User: What chemical problem does this site on the bacterial MazF toxin protein pose for a nanobody?

Target sequence: MNPKLGEVWLADLGIAAKTRPIVIVSRDDPDPPRALVIYVPLTTQNRGSLYEVALPRLQFLERDSTANVQGIASIPTVRIERKLGKLPEEVMLEIKQAIKFALDLQDGAE

Starting nanobody: QWQLVESGGGLVQAGGSLRLSCTASGFTSPNYIMAWYRQTAGNEREWVAFINIYGYATYAKSVKGRFTISRDNAKNTVYLQMNSLKPEDTAVYYCATKDLREPGGEYFKYWGQGTPVTVSS

In silico complex, binder last:
């Protein structure tokens, strides 16, 4: 199993004994040094912050959702269970910009 | 109600430059992504550039290094500086915006009517 950048999966985050949707934000790597992925969780709550990216309507999600970039983390690949779909490219670009904001990163070459 | 108006399009020779402007009016909150798209006849609109409220810009590969997006939040205006223009850049250019706080529906809710750009060889 090799979850790819921009894919949305159900994963066991260890919270309330249920799986939750996440988007993969780590680069595609066919031979990663560790069995981990980096993700941003999806939530149905939007608090109106700059750490959040409101998603468009996606047929593979039951409820309209928001990517909570403040919740960015890593998880063992074995906890990633079922692929739901993939985010549109423009949504991923917004998420990357929100990650830069959240991590206080500046564009050096862009 | 939101209204987006593009300007600055026209006819230019290959290698030339144009600067497009997009002014938003009727907007009560400034916390939105601003973007440029372009469309050729018979094709879907194609993303060109995004800029967020902090000035973080991202570009399509086909325009990176030639186009620069910028914004002036005091004027609710986004600019697209287009340099080293090629005939392949010929299209109608649209600006668009998205509310950061409303999930669901279309990704971009508000669109301008477009400004045509023609690059002759």

Expert: A binder must suit both a helix that mixes charged and greasy side chains and neighboring loops with exposed backbone groups. All structures and outcomes here are computed predictions, untested by experiment.

Initially, the nanobody's CDR2 lies against target Leu50 and the helix, while CDR3 follows the loop around target Ala54 and reaches target Glu94. Numbering is sequential along each chain, not by an antibody scheme, and residues are the nanobody's unless marked as the target's.

User: What happens with threonine in place of Ala57 and arginine in place of Lys98?

Expert: This variant is predicted to impair binding, so the start remains the baseline. Ala57 only grazes the target, whereas Lys98 forms a salt bridge with target Glu94 and hydrogen-bonds to target Ala54's backbone. Bulkier arginine may fit that junction poorly, but the variant has no reliable pose to inspect.

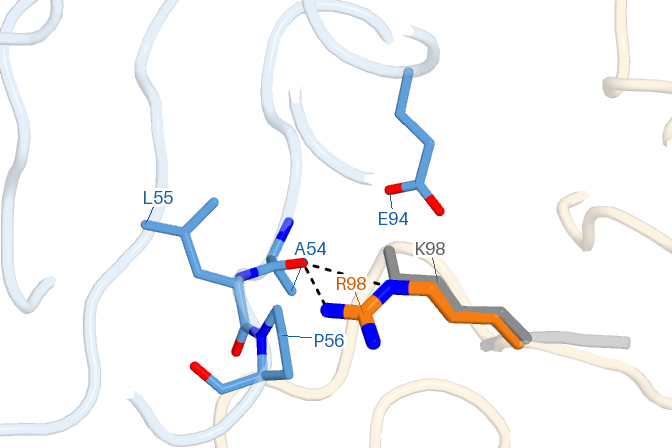
Arginine (orange) in place of Lys98 (gray), with target residues including Ala54 and Glu94 in blue. The close-ups each come from a single predicted structure, whose polar contacts are dashed; the text follows the consensus of the predictions, so the two can differ.

User: And valine in place of Tyr54, with histidine in place of Ala57?

Expert: The pair is superior by the score and becomes the baseline. In CDR2, valine keeps tyrosine's packing against target Leu50 and Phe101, suggesting that a small hydrophobic group suffices. His57 brushes the target's acidic tail, and Leu100 gains packing on target Leu50. Either substitution could be responsible.

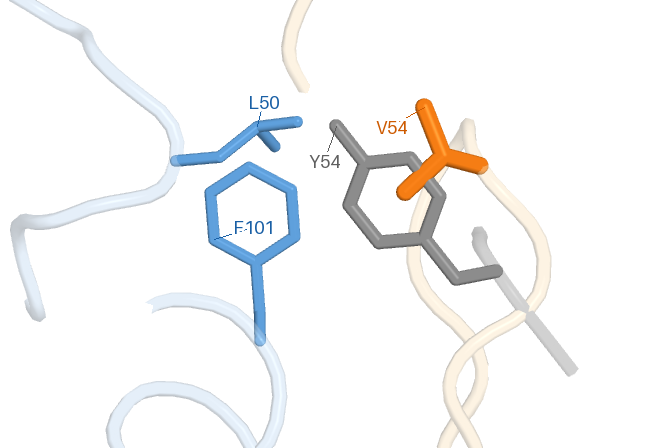
Valine in place of Tyr54, with target Leu50 and Phe101.

User: What about tryptophan in place of Phe50 and phenylalanine in place of Gly104?

Expert: They are predicted to diminish binding sharply. In the baseline, Phe50 rests against target Glu90 and Glu94, and Gly104 pairs backbone to backbone with target Leu55. The variant cannot be placed confidently; either enlargement might crowd the interface.

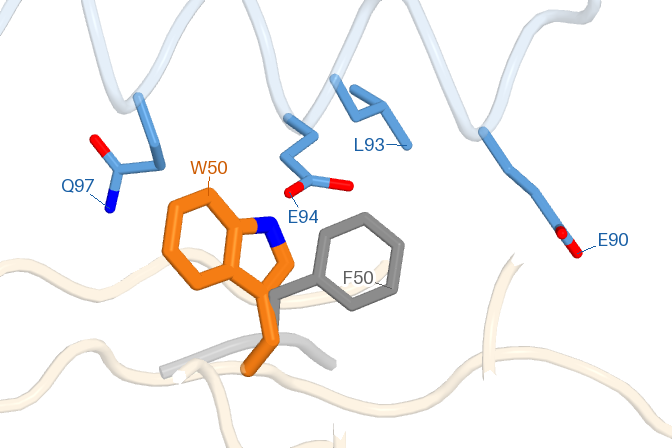
Tryptophan in place of Phe50, with target Glu90, Leu93, Glu94 and Gln97.

User: Phenylalanine in place of Tyr56, and asparagine in place of Leu100?

Expert: Predicted binding is essentially unchanged, and the baseline stays. Phe56 still packs against target Lys100 and Phe101 but lacks tyrosine's hydrogen bonds to target Gln97 and Leu105. Asn100 gives up leucine's contacts with target Asn46 and Leu50 and bonds to target Ser49's backbone. The pose shifts, and gains may offset losses.

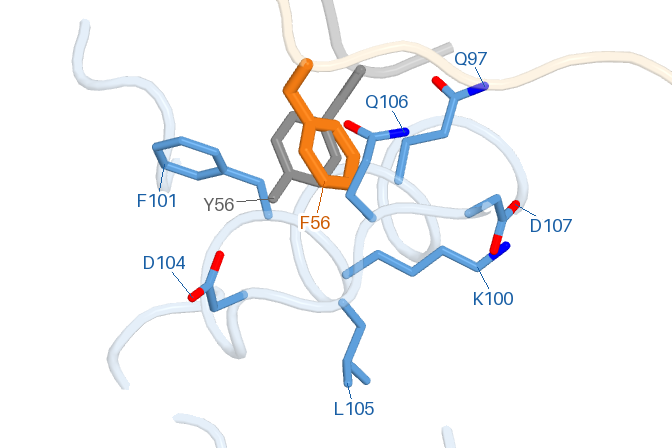
Phenylalanine in place of Tyr56, with target Gln97, Lys100, Phe101 and Leu105.

User: Suppose phenylalanine in place of Tyr56 comes with histidine in place of Tyr107.

Expert: That variant is far inferior by the score. In CDR3, Tyr107 lies against target Pro56, Glu90, Val91 and Glu94, hydrogen-bonding to the last; histidine retains only target Val91. Since Phe56 makes the same contacts as in the neutral variant, suspicion falls on the smaller ring at 107.

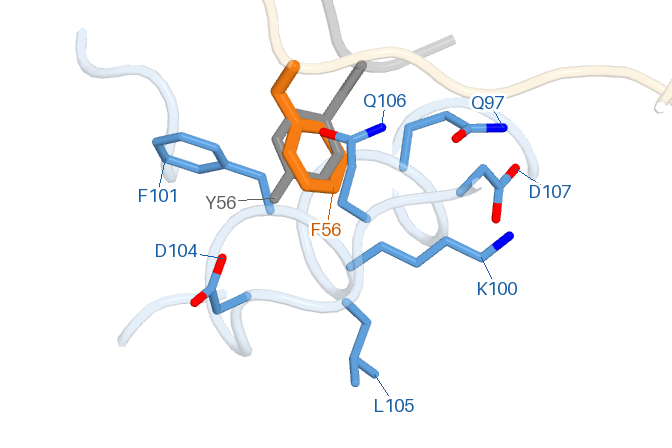
Phenylalanine in place of Tyr56, shown with target Lys100, Phe101, Leu105 and Gln106.

User: And proline in place of Val54, again with histidine in place of Tyr107?

Expert: Together they are predicted to impair binding. Proline preserves valine's contacts with target Leu50 and Phe101, while His107 keeps only target Pro56. This again suggests that tyrosine's reach and hydroxyl matter, although proline may also alter CDR2.

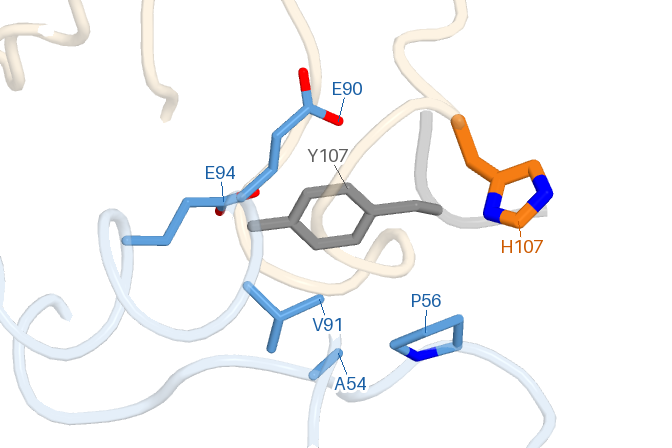
Histidine in place of Tyr107, with target Pro56, Glu90, Val91 and Glu94.

User: How do leucine in place of Ile51 and valine in place of Leu100 fare?

Expert: By the score, they are inferior. Position 51 has little target contact either way. Leu100 packs against target Gly48 and Leu50 and bonds through its backbone to target Asn46, whereas valine makes only glancing contacts, perhaps because it branches so near the backbone. Framework Tyr37 also loses its hydrogen bond to target Glu90.

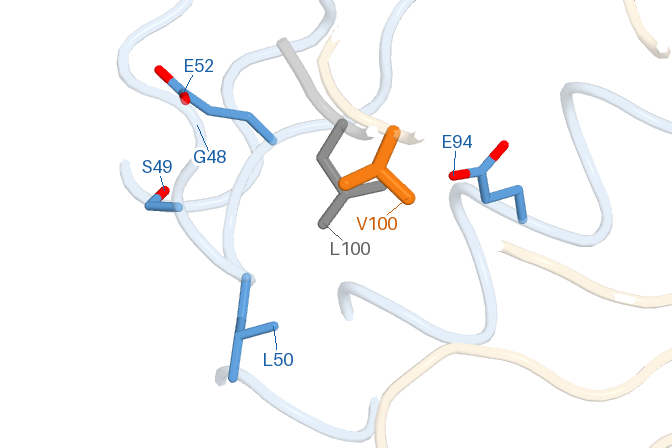
Valine in place of Leu100, with target Gly48, Leu50 and Glu94.

User: Methionine in place of Phe50, with aspartate in place of Lys98?

Expert: This is predicted to impair binding severely, and no dependable pose emerges. Aspartate would put a negative charge where lysine pairs with target Glu94, so repulsion is plausible. Losing Phe50's ring against the helix may add to the cost.

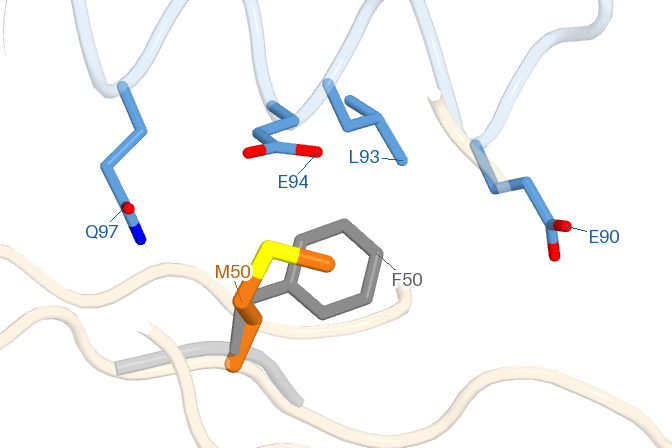
Methionine in place of Phe50, overlaid on the baseline pose, with target Glu90 and Glu94.

User: What of tryptophan in place of Gly104 and phenylalanine in place of Glu106?

Expert: The variant is greatly inferior by the score, and its placement is uncertain. Glu106 merely skims target Pro56, but Gly104 bonds to target Leu55's backbone. That close approach may depend on glycine's small size and flexibility.

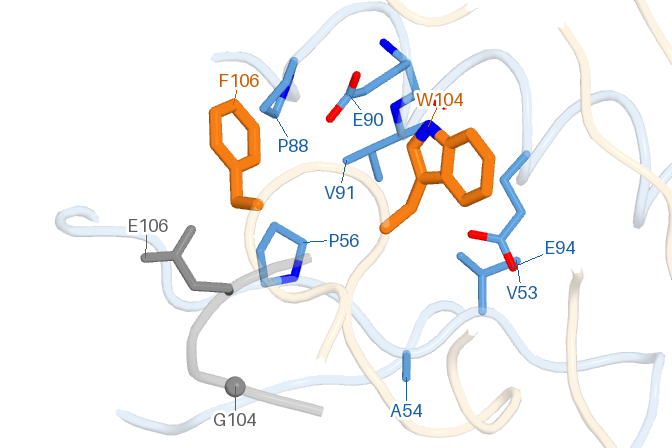
Tryptophan in place of Gly104 and phenylalanine in place of Glu106, overlaid on the baseline pose, with target Pro56, Glu90 and Val91.

User: Leucine in place of both Tyr56 and Glu106?

Expert: These are predicted to diminish binding greatly. Leu56 keeps the helix contacts but has no hydroxyl for target Leu105's backbone, and Leu106 hardly meets the target. Gly104's bond to target Leu55 also disappears. The neutral variant loses both bonds too, so the contacts do not fully explain this drop.

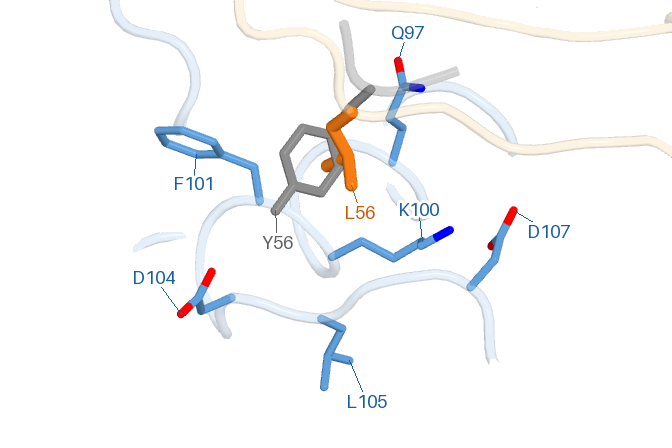
Leucine in place of Tyr56, with target Gln97, Lys100, Phe101 and Leu105.

User: Valine in place of Tyr59, and asparagine in place of Gly105?

Expert: By the score, this variant is far inferior. Position 59 loses only a faint contact with target Glu110. Asn105 loses glycine's backbone pairing with target Arg57, and Pro103 no longer packs against target Ala54, suggesting that CDR3 fits the target loop less well.

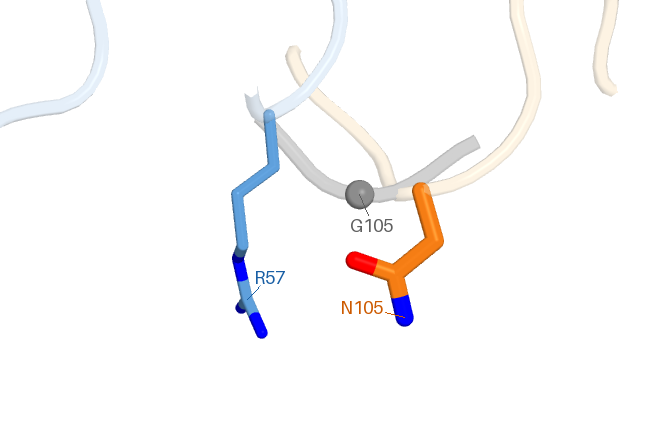
Asparagine in place of Gly105, with target Arg57.

User: How about threonine in place of Leu100 and arginine in place of Gly104?

Expert: They are predicted to impair binding heavily, leaving no trustworthy pose. Leu100's packing on target Leu50 and Gly104's bond to target Leu55 are both at stake. Aromatic and charged replacements for Gly104 fare alike, which points toward a need for glycine, though none is tested alone.

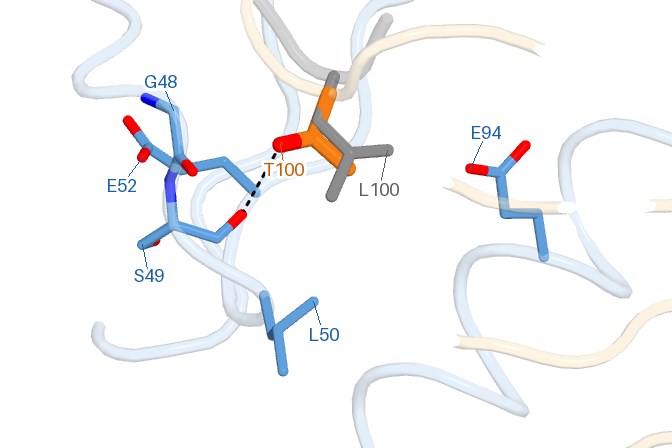
Threonine in place of Leu100, with target Gly48, Ser49 and Leu50.

User: Proline in place of Gly55, with arginine in place of Tyr59?

Expert: The result is much inferior by the score. Neither original residue makes a firm target contact, and the variant's pose is unresolved, so contacts offer no explanation. Proline might distort the CDR2 turn beside Tyr56.

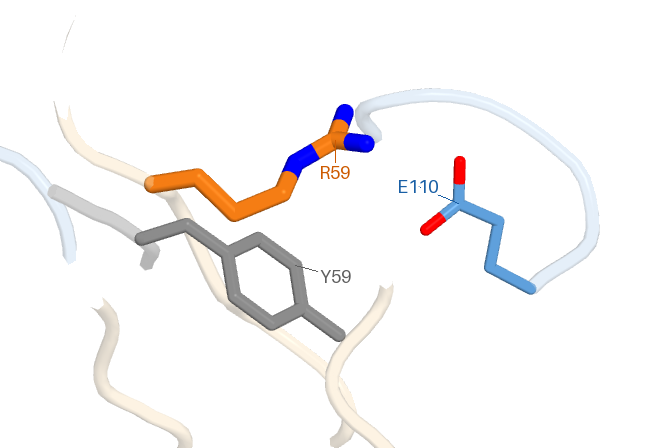
Arginine in place of Tyr59, with target Glu110.

User: And phenylalanine in place of Ile53, with histidine in place of Pro103?

Expert: This pair is predicted to diminish binding steeply. Phe53 loses isoleucine's packing on target Leu50. His103 keeps proline's contacts and adds hydrogen bonds to the backbone of target Leu55 and Ser65, but Gly104 and Gly105 lose their backbone pairing. The new bonds apparently cannot make up for these losses.

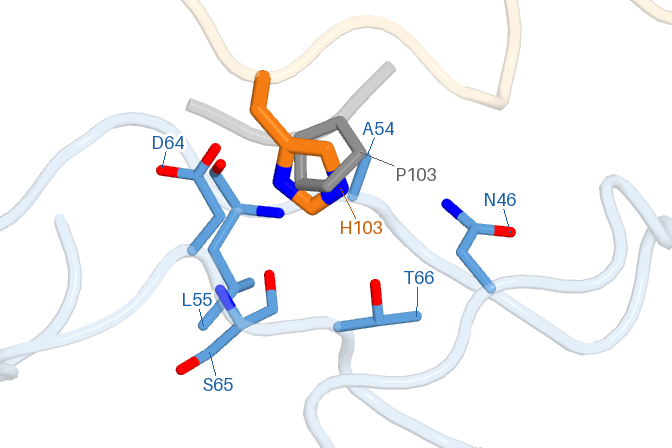
Histidine in place of Pro103, with target Ala54, Leu55, Asp64 and Ser65.

User: What about asparagine in place of Leu100 and methionine in place of Glu102?

Expert: They are predicted to boost binding greatly, and this variant becomes the baseline. Asn100 keeps the backbone bond to target Asn46 and trades leucine's packing for contact with target Val53, adding hydrogen bonds to target Glu94 and target Ala54's backbone. In CDR1, Asn31 gains bonds to the backbone of target Ser49 and Glu52. Met102, like glutamate, only grazes target Ala54.

A small amide seems to suit this polar spot. Yet Asn100 sits differently and brings no net gain alongside Phe56, so credit belongs to the pair; removing Glu102's charge may matter too.

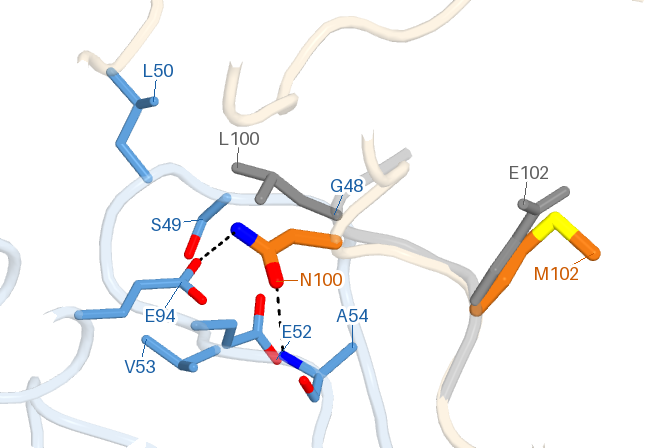
Asparagine in place of Leu100 and methionine in place of Glu102, with target Val53, Ala54 and Glu94.

User: Tyrosine in place of Pro103, and arginine in place of Tyr107?

Expert: Against the new baseline, this is far inferior by the score. Arg107 forms a salt bridge with target Glu94 but gives up packing on target Glu90 and Val91. Tyr103 leaves target Ala54 and Ser65 for target Asn46, and Asn31 loses its recently gained bonds. Charge pairing seems insufficient to replace the lost fit.

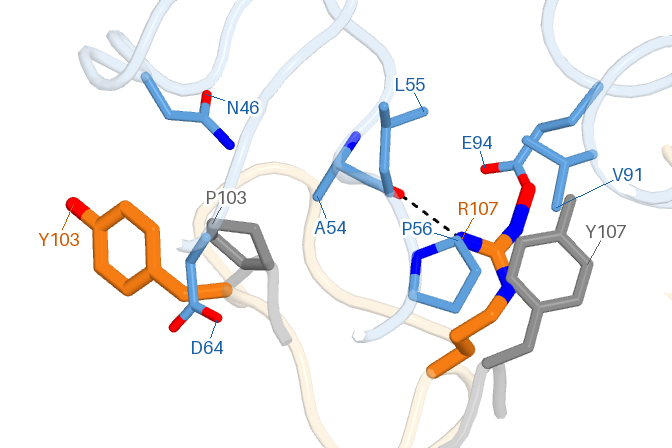
Tyrosine in place of Pro103 and arginine in place of Tyr107, with target Asn46, Pro56, Asp64 and Glu94.

User: Which design comes out best?

Expert: The current baseline, carrying Val54, His57, Asn100 and Met102. Together these substitutions are predicted to improve binding greatly over the start, with a confidently modelled interface.

Final sequence: QWQLVESGGGLVQAGGSLRLSCTASGFTSPNYIMAWYRQTAGNEREWVAFINIVGYHTYAKSVKGRFTISRDNAKNTVYLQMNSLKPEDTAVYYCATKDNRMPGGEYFKYWGQGTPVTVSS

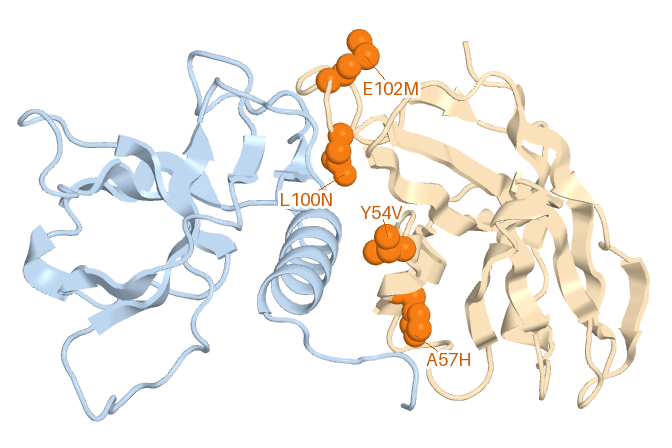
The final complex, with the target pale blue, the nanobody pale orange and side chains that differ from the start as orange spheres.

User: What does this target want from a binder?

Expert: The predictions favor surrounding target Glu94 with complementary partners: lysine at 98, a small amide at 100 and tyrosine at 107. Along the target loop, they favor Pro103 followed by glycines at 104 and 105, which pair backbone to backbone. In CDR2, they favor Phe50 and Tyr56 against the helix, with aliphatic side chains at 53 and 54 covering target Leu50. Asn31 adds hydrogen bonds, while framework Tyr37 and Trp47 meet the helix.

Because substitutions come in pairs, these preferences are inferences. The predictions argue against adding bulk at the CDR3 glycines, reversing the charge at 98, replacing Tyr107, or putting valine or threonine at 100 or proline at 55. They favor new polar contacts that leave the backbone pairing intact.